User: Which part of the target does this binder cover? The target is a stress-response A/B barrel domain-containing protein from Rhodospirillales, and the binder is a nanobody.

Expert: It covers one face built from a helix, the loop after it and the strand that follows. Greasy side chains there sit beside charged arginines, so both oily and charged partners have something to meet. Structures and shifts in binding alike are computed here, not measured, and whether any design really binds is unknown.

User: Here are the starting sequences, numbered straight along each chain rather than by an antibody scheme.
Target: MAKINHVVLFGWTAEATEHQKQACAEALAGLKAIIPGLLAYSGGDQNSPEAPGQGIDFGFVMTFTDAAARDAYLPHPDHQRVIREFIAPILRQVQVFDYALTD
Starting nanobody: EVQLVESGGGLVQPGGSLRLSCTASGMTGWYYEMGWYRQAPGNQRELAATIYSDGVTDYADSVKGRFTISRDKNTVYLQMNSLKPEDTAVYYCHLRVIYLGEPVKEYWGQGTQVTVSS

Modelled complex:
């Protein structure tokens, strides 16, 4: 079973404060200790010189043991809580891109 | 295009009950919140109740224990019990939707009048 990278890119609202953005980043990183089959997490603020005007402010990659683990993560109560409490309140837009890793 | 259709308002005596409903059509978002806001004359619109995509609910303190929000598919209900004159307001169905690749959208119903009077 191939590992899965789950890539998510966020644009924040103009009203989002630095405190809210930091709390969101911490809540996302904290999911690694909770979610079964979540092997790795890496996230951070947009800093590419090629990105101005795209409206993408933060991104992360989660690596799952397989597609079943990724599928179970999507409805997981702790994932849903992070969306409701930390992401949705400051979210302007989101993009999702998943792919399987080859050996 | 999302459309919100509200029903259920009216006139009721203190202590009575009403049930509001709101049906959202055309909704296909990644994440959504539905609920009701209310606005009494001369006041700002305020949240009464929200139900989140995962089924968690949240209530304003002024209605907690008396109002119950629930959802069946794309229809949300607000059961209003033990109504008081202070609950008199126009109630607006509210939908906040997150689509992948698009800005967050908010939609409002036309409002339904609830009047609690003897």
């Amino acid at each position: 079973m191939a590992k899965i990278n789950h890539v998510v890119l966020f644009g924040w609202t103009a009203e989002a404060t630095e405190h809210q953005k930091q709390a969101c980043a911490e809540a996302l990183a904290g999911l690694k200790a909770i979610i079964p089959g979540l092997l790795a997490y890496s996230g951070g603020d947009q800093n590419s010189p090629e990105a101005p005007g795209q409206g993408i402010d933060f991104g992360f990659v989660m690596t799952f043991t397989d597609a079943a683990a990724r599928d179970a993560y999507l409805p997981h109560p702790d994932h849903q809580r992070v969306i409701r409490e930390f992401i949705a309140p400051i979210l302007r837009q989101v993009q999702v891109f998943d792919y399987a890793l080859t050996d | 295009e999302v459309q919100l259709v509200e029903s259920g308002g009216g006139l009721v005596q203190p202590g009575g009950s009403l049930r509001l409903s709101c049906t959202a059509s055309g909704m296909t978002g990644w994440y959504y919140e539905m609920g009701w806001y209310r606005q009494a004359p001369g006041n700002q619109r305020e949240l009464a109740a929200t139900i989140y995509s995962d089924g968690v609910t949240d209530y304003a303190d002024s209605v907690k224990g008396r109002f119950t929000i629930s959802r069946d598919k794309n229809t949300v209900y607000l059961q209003m019990n033990s109504l008081k004159p202070e609950d008199t307001a126009v109630y607006y169905c509210h939908l906040r939707v997150i689509y992948l690749g698009e800005p967050v959208k908010e939609y409002w119903g036309q409002g339904t009048q609830v009047t609690v009077s003897s």
Step 1 is Y52->N. Binder Y52, in CDR2, lies against target R84. Is Y52->N predicted to be an upgrade?

Expert: No, a large predicted downgrade, so the starting design remains the best design so far. The model finds no trustworthy placement for N52, so its contacts can't be read. Probably the small, polar asparagine can't replace the broad ring that lay on R84.

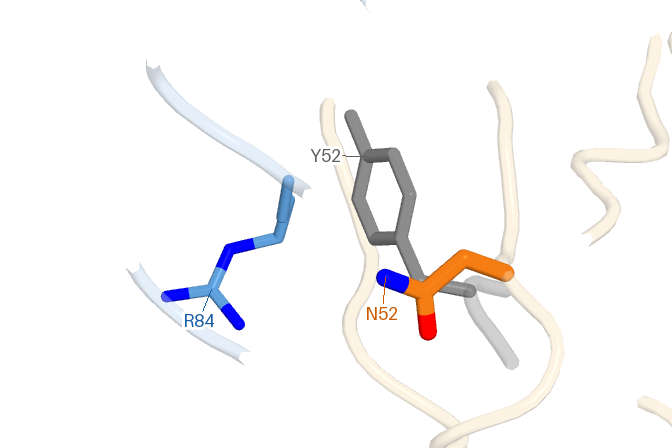
Y52->N, with the old side chain in gray, the new one in orange and target R84 in blue. These views use one predicted model apiece and draw its polar contacts as dashes; only those that persist from model to model count as bonds in the text.

User: Step 2 is G101->K, in CDR3. G101 has no side chain, but its backbone hydrogen-bonds with the backbone of target V94. Is the G101->K variant going to bind the target worse?

Expert: Yes, worse, by prediction, and the mutation is dropped. K101 keeps the backbone bond and even adds contact with target Q95, so the contacts don't explain the loss. A long, charged side chain may simply be unwelcome where glycine had none.

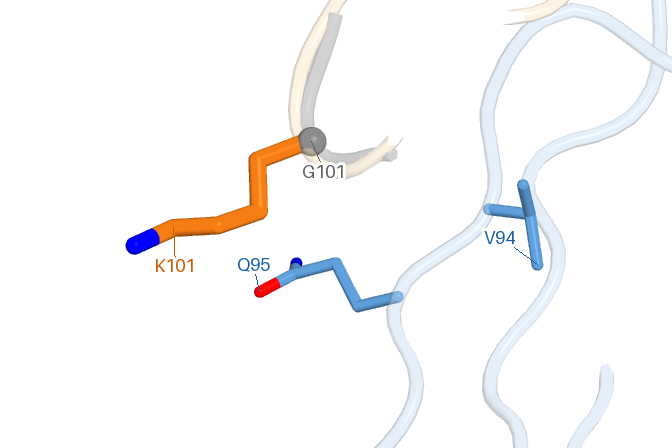
G101->K beside target V94 and Q95.

User: Step 3 joins E33->K + M34->I + Y52->F. E33 only grazes target A88, M34 has no lasting contact with the target, and Y52 rests on R84. Could this trio cost the binder some of its predicted grip?

Expert: No, the grip is expected to tighten, and all three mutations carry forward in the new best design so far. F52 still rests on R84, while K33 and I34 make no steady contact with the target. The contacts don't show where the gain comes from, and the three changes can't be separated here.

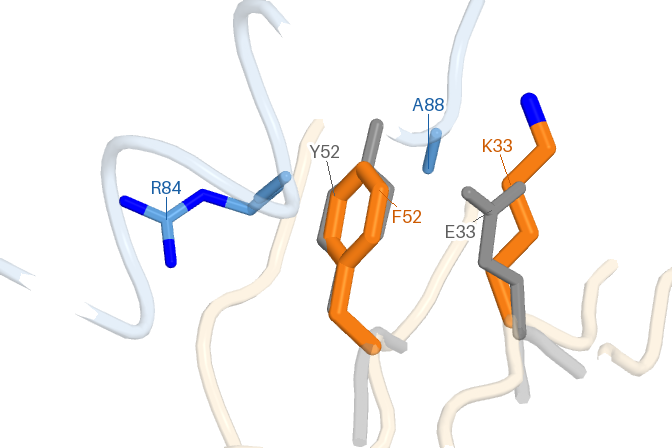
Y52->F and E33->K, with target R84 and A88.

User: Step 4 is W30->E. W30, in CDR1, presses its large ring system against target I83 and V94. Could you describe how the W30->E variant is predicted to fare against the best design so far?

Expert: It fares worse, so W30 stays. E30 holds nothing on the target. Nearby, Y31 loses R84 and A88, and L100 loses V94, while V104 gains only L91. The likely reason is that a charged side chain is a poor substitute for an oily one on a greasy patch.

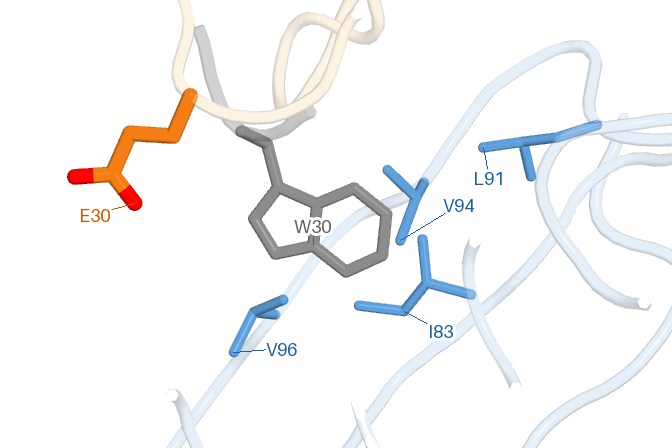
W30->E, with target I83, L91, V94 and V96.

User: Step 5 is D54->F. D54, in CDR2, touches target Q80 and forms a salt bridge, a pairing of opposite charges, with R84. Is D54->F a predicted upgrade?

Expert: No, a downgrade, and a large one by prediction; D54 is kept. No reliable pose emerges for F54. Phenylalanine carries no charge, so the likely cost is the salt bridge to R84.

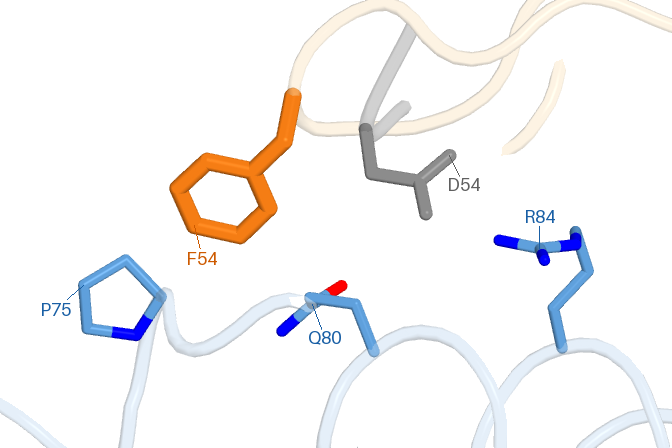
D54->F, with target P75, Q80 and R84.

User: Step 6 is D54->H + L100->M + G101->T. D54 has the contacts just described, L100 packs against target V94 and V96, and G101 makes its backbone bond with V94. Is this variant going to bind the target worse, by prediction?

Expert: Yes, far worse, and none of the three is kept. The model can't settle on a pose, so there are no new contacts to trust. Losing the negative charge at 54 probably hurts, but the shares of the other two changes are unknown.

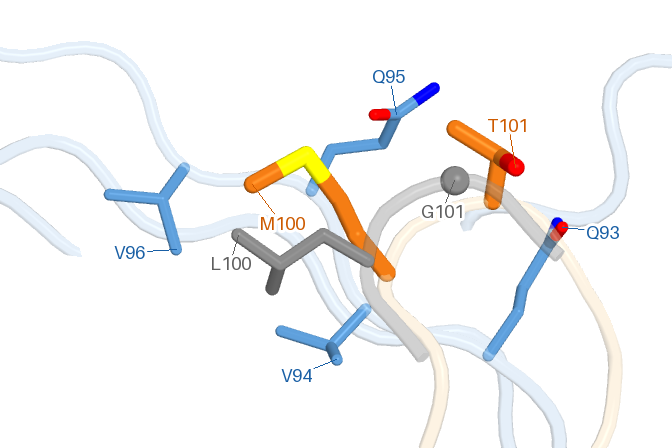
L100->M and G101->T, laid onto the earlier design's pose, with target Q93, V94, Q95 and V96.

User: Step 7 is Y31->N + L100->I + G101->N. Y31 touches target I83, R84 and A88; L100 and G101 are as before. Could this set cost the binder some of its modelled grip?

Expert: Yes, the grip is predicted to loosen, so the set is discarded. N31 keeps only I83 and I100 only V96, though N101 retains the backbone bond to V94 and V104 picks up L91. The thinner contact at 31 and 100 probably matters, but the mutations came together, so none can be blamed alone.

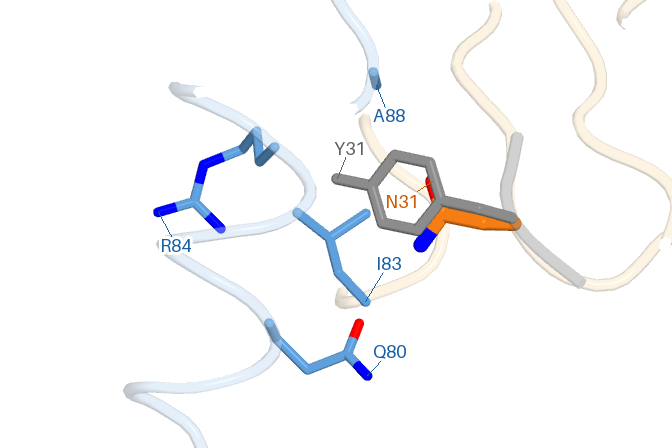
Y31->N, with target Q80, I83, R84 and A88.

User: Step 8 is Y31->F, which removes only the ring's hydroxyl group. Y31 lies against I83, R84 and A88. How is the Y31->F variant predicted to fare against the best design so far?

Expert: It fares better, and F31 joins the best design so far. The ring touches the same three target residues. Perhaps the polar hydroxyl gained nothing in this partly greasy spot, so losing it helps.

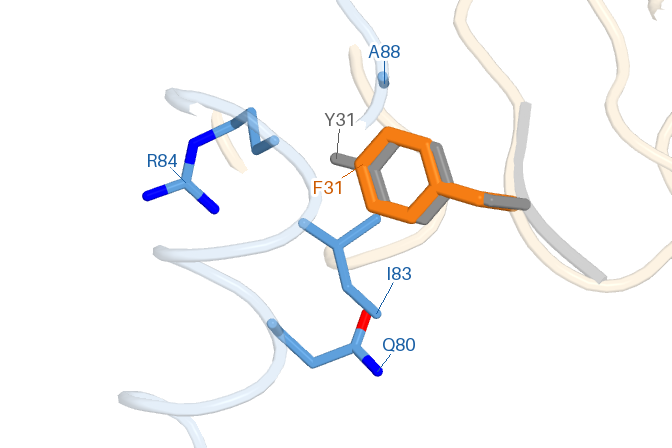
Y31->F, with target Q80, I83, R84 and A88.

User: Step 9 is F52->Y, putting back the hydroxyl removed in step 3. F52 rests on R84. Is F52->Y a predicted upgrade?

Expert: No, more of a sidegrade: predicted binding is about the same, and F52 stays. Y52 also rests on R84, so the ring appears to matter more than the hydroxyl. This also hints that Y52->F was not the main source of the gain in step 3.

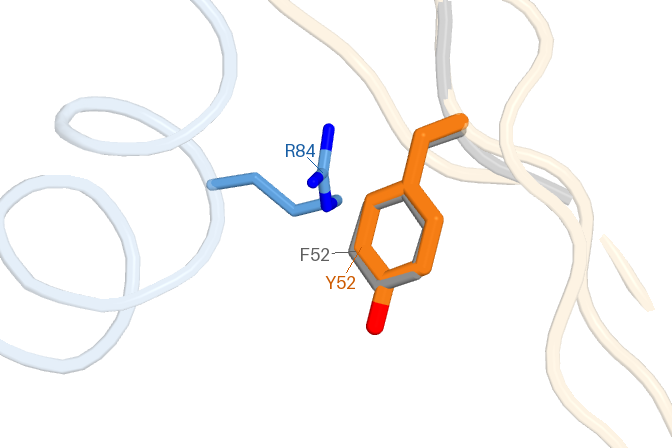
F52->Y over target R84.

User: Step 10 is F52->G + R96->Y + I98->A. F52 covers R84, the R96 side chain hydrogen-bonds to the backbone of target A88 and L91, and I98 packs against those same two residues. Is this variant expected to bind worse?

Expert: Yes, worse, and all three mutations are dropped. G52 reaches nothing, Y96 bonds to the backbone of A88 but no longer L91, and A98 only grazes L91. W30 gains F10 and L91, which evidently doesn't make up for it. Smaller side chains at 52 and 98 probably leave less contact, though the three effects can't be split.

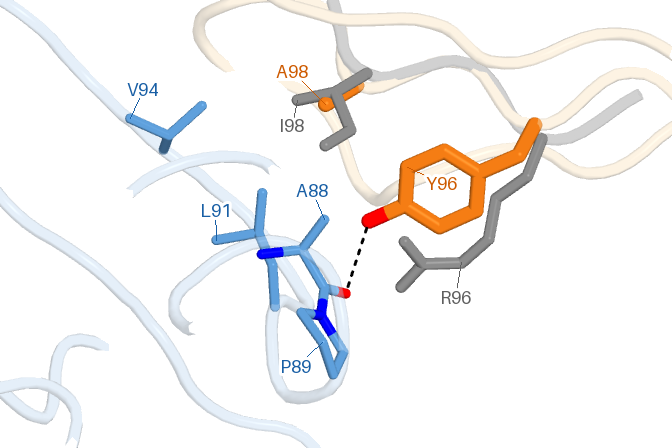
R96->Y and I98->A, with target A88, P89, L91 and V94.

User: Step 11 is D54->Y. D54 still touches Q80 and pairs with R84. Could D54->Y cost the binder some of its predicted grip?

Expert: Yes, the grip is predicted to loosen greatly, so D54 stays. Y54 packs against target P75 and Q80, but the salt bridge is gone. A large ring finds contacts here, yet apparently can't replace the charge.

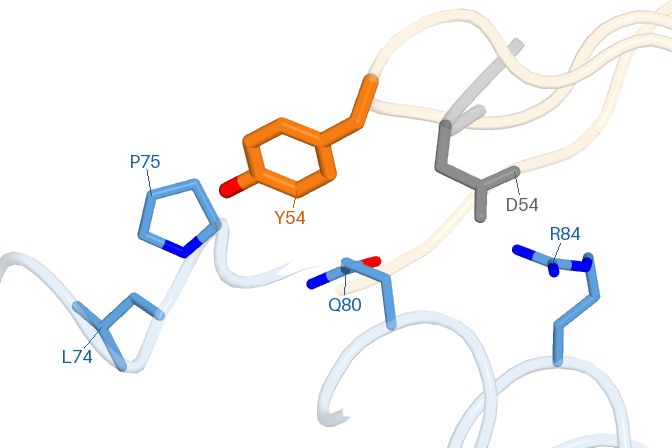
D54->Y, with target L74, P75, Q80 and R84.

User: Step 12 is F31->I, trading a flat ring for a branched, still greasy side chain. F31 touches I83, R84 and A88. How does the F31->I variant fare in the predictions?

Expert: It fares far worse than the best design so far, which keeps F31. I31 loses its hold on the target. The binder's Y32 takes over at I83 and R84, including a side-chain hydrogen bond to R84's backbone, but W30 loses V94, I98 loses A88 and L100 loses V96. Greasiness alone seems insufficient; the aromatic ring probably matters.

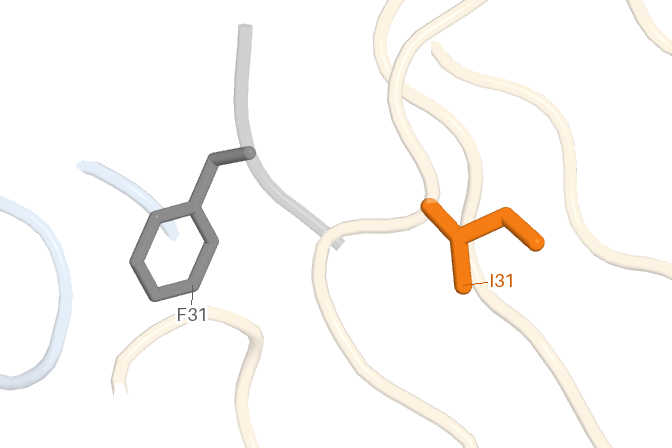
F31->I, with the old binder laid onto the new pose.

User: Step 13 is F31->G + D54->I + P103->V. F31 and D54 have the contacts already described, and P103 lightly brushes target R92 and Q93. Is this combination a predicted upgrade?

Expert: No, a large predicted downgrade, and nothing is carried forward. No dependable pose is found. The variant lacks both the ring at 31 and the charge at 54, either of which could explain the drop; the part played by P103->V is unclear.

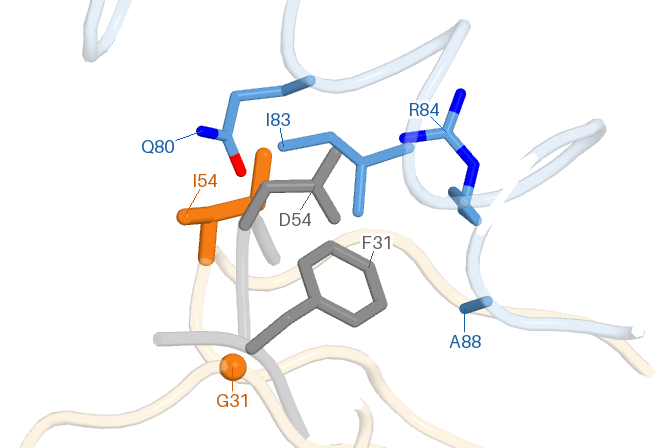
D54->I and F31->G, laid onto the earlier design's pose, with target Q80, I83, R84 and A88.

User: Step 14 is V104->L, in CDR3. V104 packs against target R92 and shares a backbone-to-backbone hydrogen bond with it. Is the V104->L variant predicted to bind worse?

Expert: Yes, far worse, so V104 stays. L104 makes only light contact with L91 and R92, the backbone bond is lost, and L100 lets go of V94. Leucine is just slightly larger, but that may be enough to disturb the fit here.

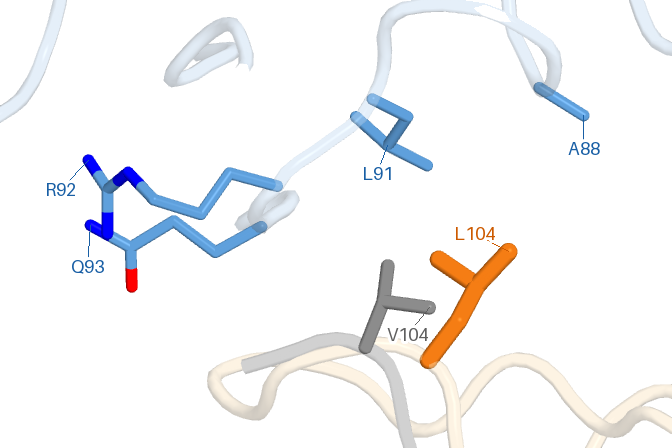
V104->L, with target A88, L91, R92 and Q93.

User: Step 15 is D54->A, which trims the side chain to a stub. D54 touches Q80 and pairs with R84. Could D54->A cost the binder some of its computed grip?

Expert: Yes, the grip is predicted to loosen greatly, and the mutation is rejected. A54 still touches Q80 but has no charge to offer R84. That again suggests the salt bridge is what counts.

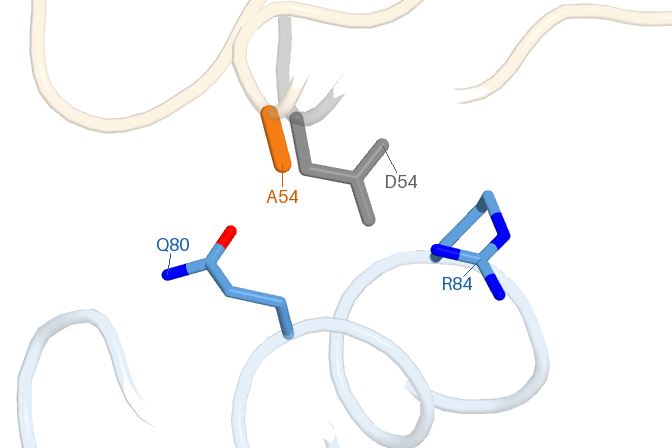
D54->A, with target Q80 and R84.

User: Step 16 is F31->L + D54->G + G101->E. These positions hold the ring on I83, R84 and A88, the salt bridge to R84, and the backbone bond to V94. How is this variant predicted to fare?

Expert: It fares far worse than the best design so far, which is unchanged. The model offers no pose worth reading. Loss of the charge at 54 is a likely contributor, but the three changes can't be told apart.

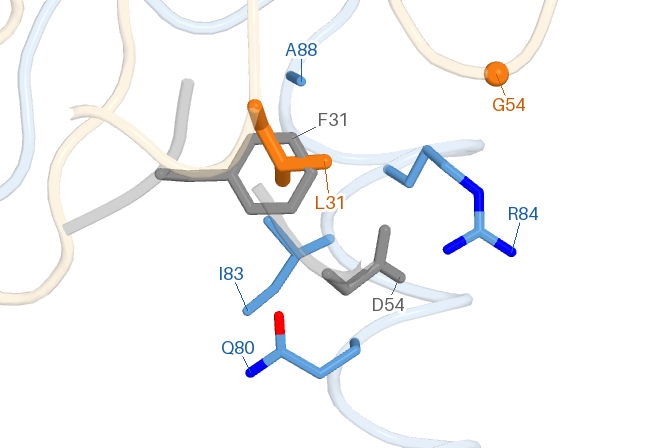
F31->L and D54->G, with target Q80, I83, R84 and A88.

User: Step 17 tests F31->L alone. F31 touches I83, R84 and A88. Is F31->L a predicted upgrade?

Expert: No, a downgrade, again a large one by prediction, so F31 stays. L31 has no lasting contact with the target. Y32 moves in on I83, R84 and A88, while W30 loses V94 and I98 loses A88. As with isoleucine, a greasy side chain without a ring seems not to be enough.

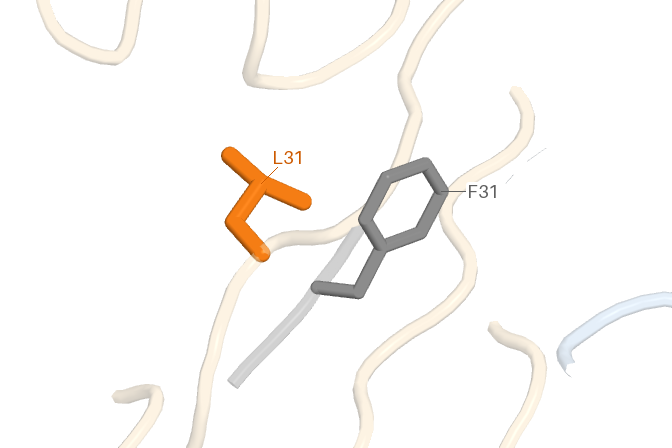
F31->L, with the old binder laid onto the new pose.

User: Step 18 is Y99->R, in CDR3. Y99 merely skims target V94. Is the Y99->R variant going to bind the target worse, by prediction?

Expert: No, better, and R99 is carried forward. It makes no steady contact with the target, so the contacts don't explain the gain.

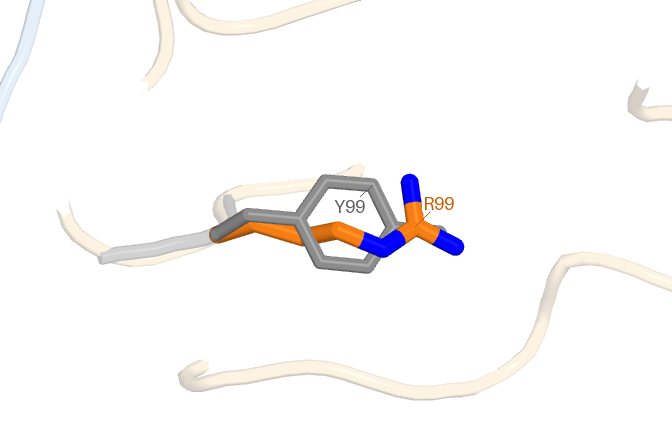
Y99->R, with the old side chain in gray and the new one in orange.

User: So which design comes out on top?

Expert: The one from step 18, carrying Y31->F, E33->K, M34->I, Y52->F and Y99->R. It is predicted to bind far better than the starting design.
Best design: EVQLVESGGGLVQPGGSLRLSCTASGMTGWFYKIGWYRQAPGNQRELAATIFSDGVTDYADSVKGRFTISRDKNTVYLQMNSLKPEDTAVYYCHLRVIRLGEPVKEYWGQGTQVTVSS

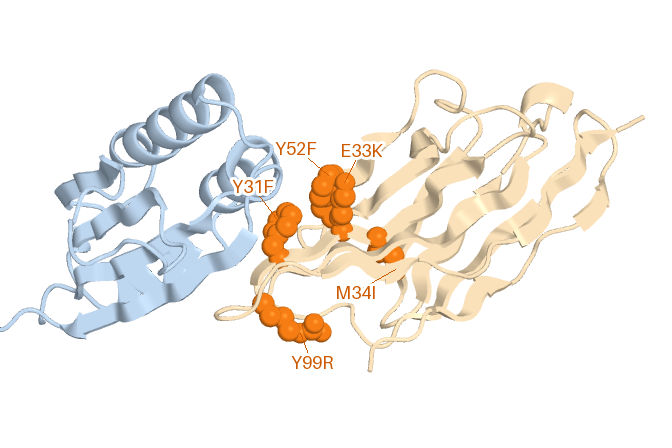
The whole complex, with the target in pale blue, the binder in pale orange and the side chains that differ from the start as orange spheres.

User: What, then, does this target want from a binder?

Expert: The predictions favor a negative charge facing R84. D54 supplies it, and every replacement tried there, alone or in combination, is predicted to be far worse. Glutamate, which would keep the charge, is untested. Position 31 wants an aromatic ring over I83, R84 and A88, with phenylalanine ahead of tyrosine; leucine and isoleucine each fail badly in the model. Position 52 also favors a ring on R84, where phenylalanine and tyrosine are about equal and asparagine is far worse.

Along the greasy patch, keep W30 and avoid a negative charge there. Keep V104, since even leucine is predicted to be costly, and keep glycine at 101, where lysine does worse and other choices were tried only in combinations that lost. R96, I98 and L100 make sensible contacts, but they too changed only alongside other positions, so their individual worth is uncertain. Lastly, R99 helps in the predictions, as does the trio containing K33 and I34, for reasons the contacts don't reveal.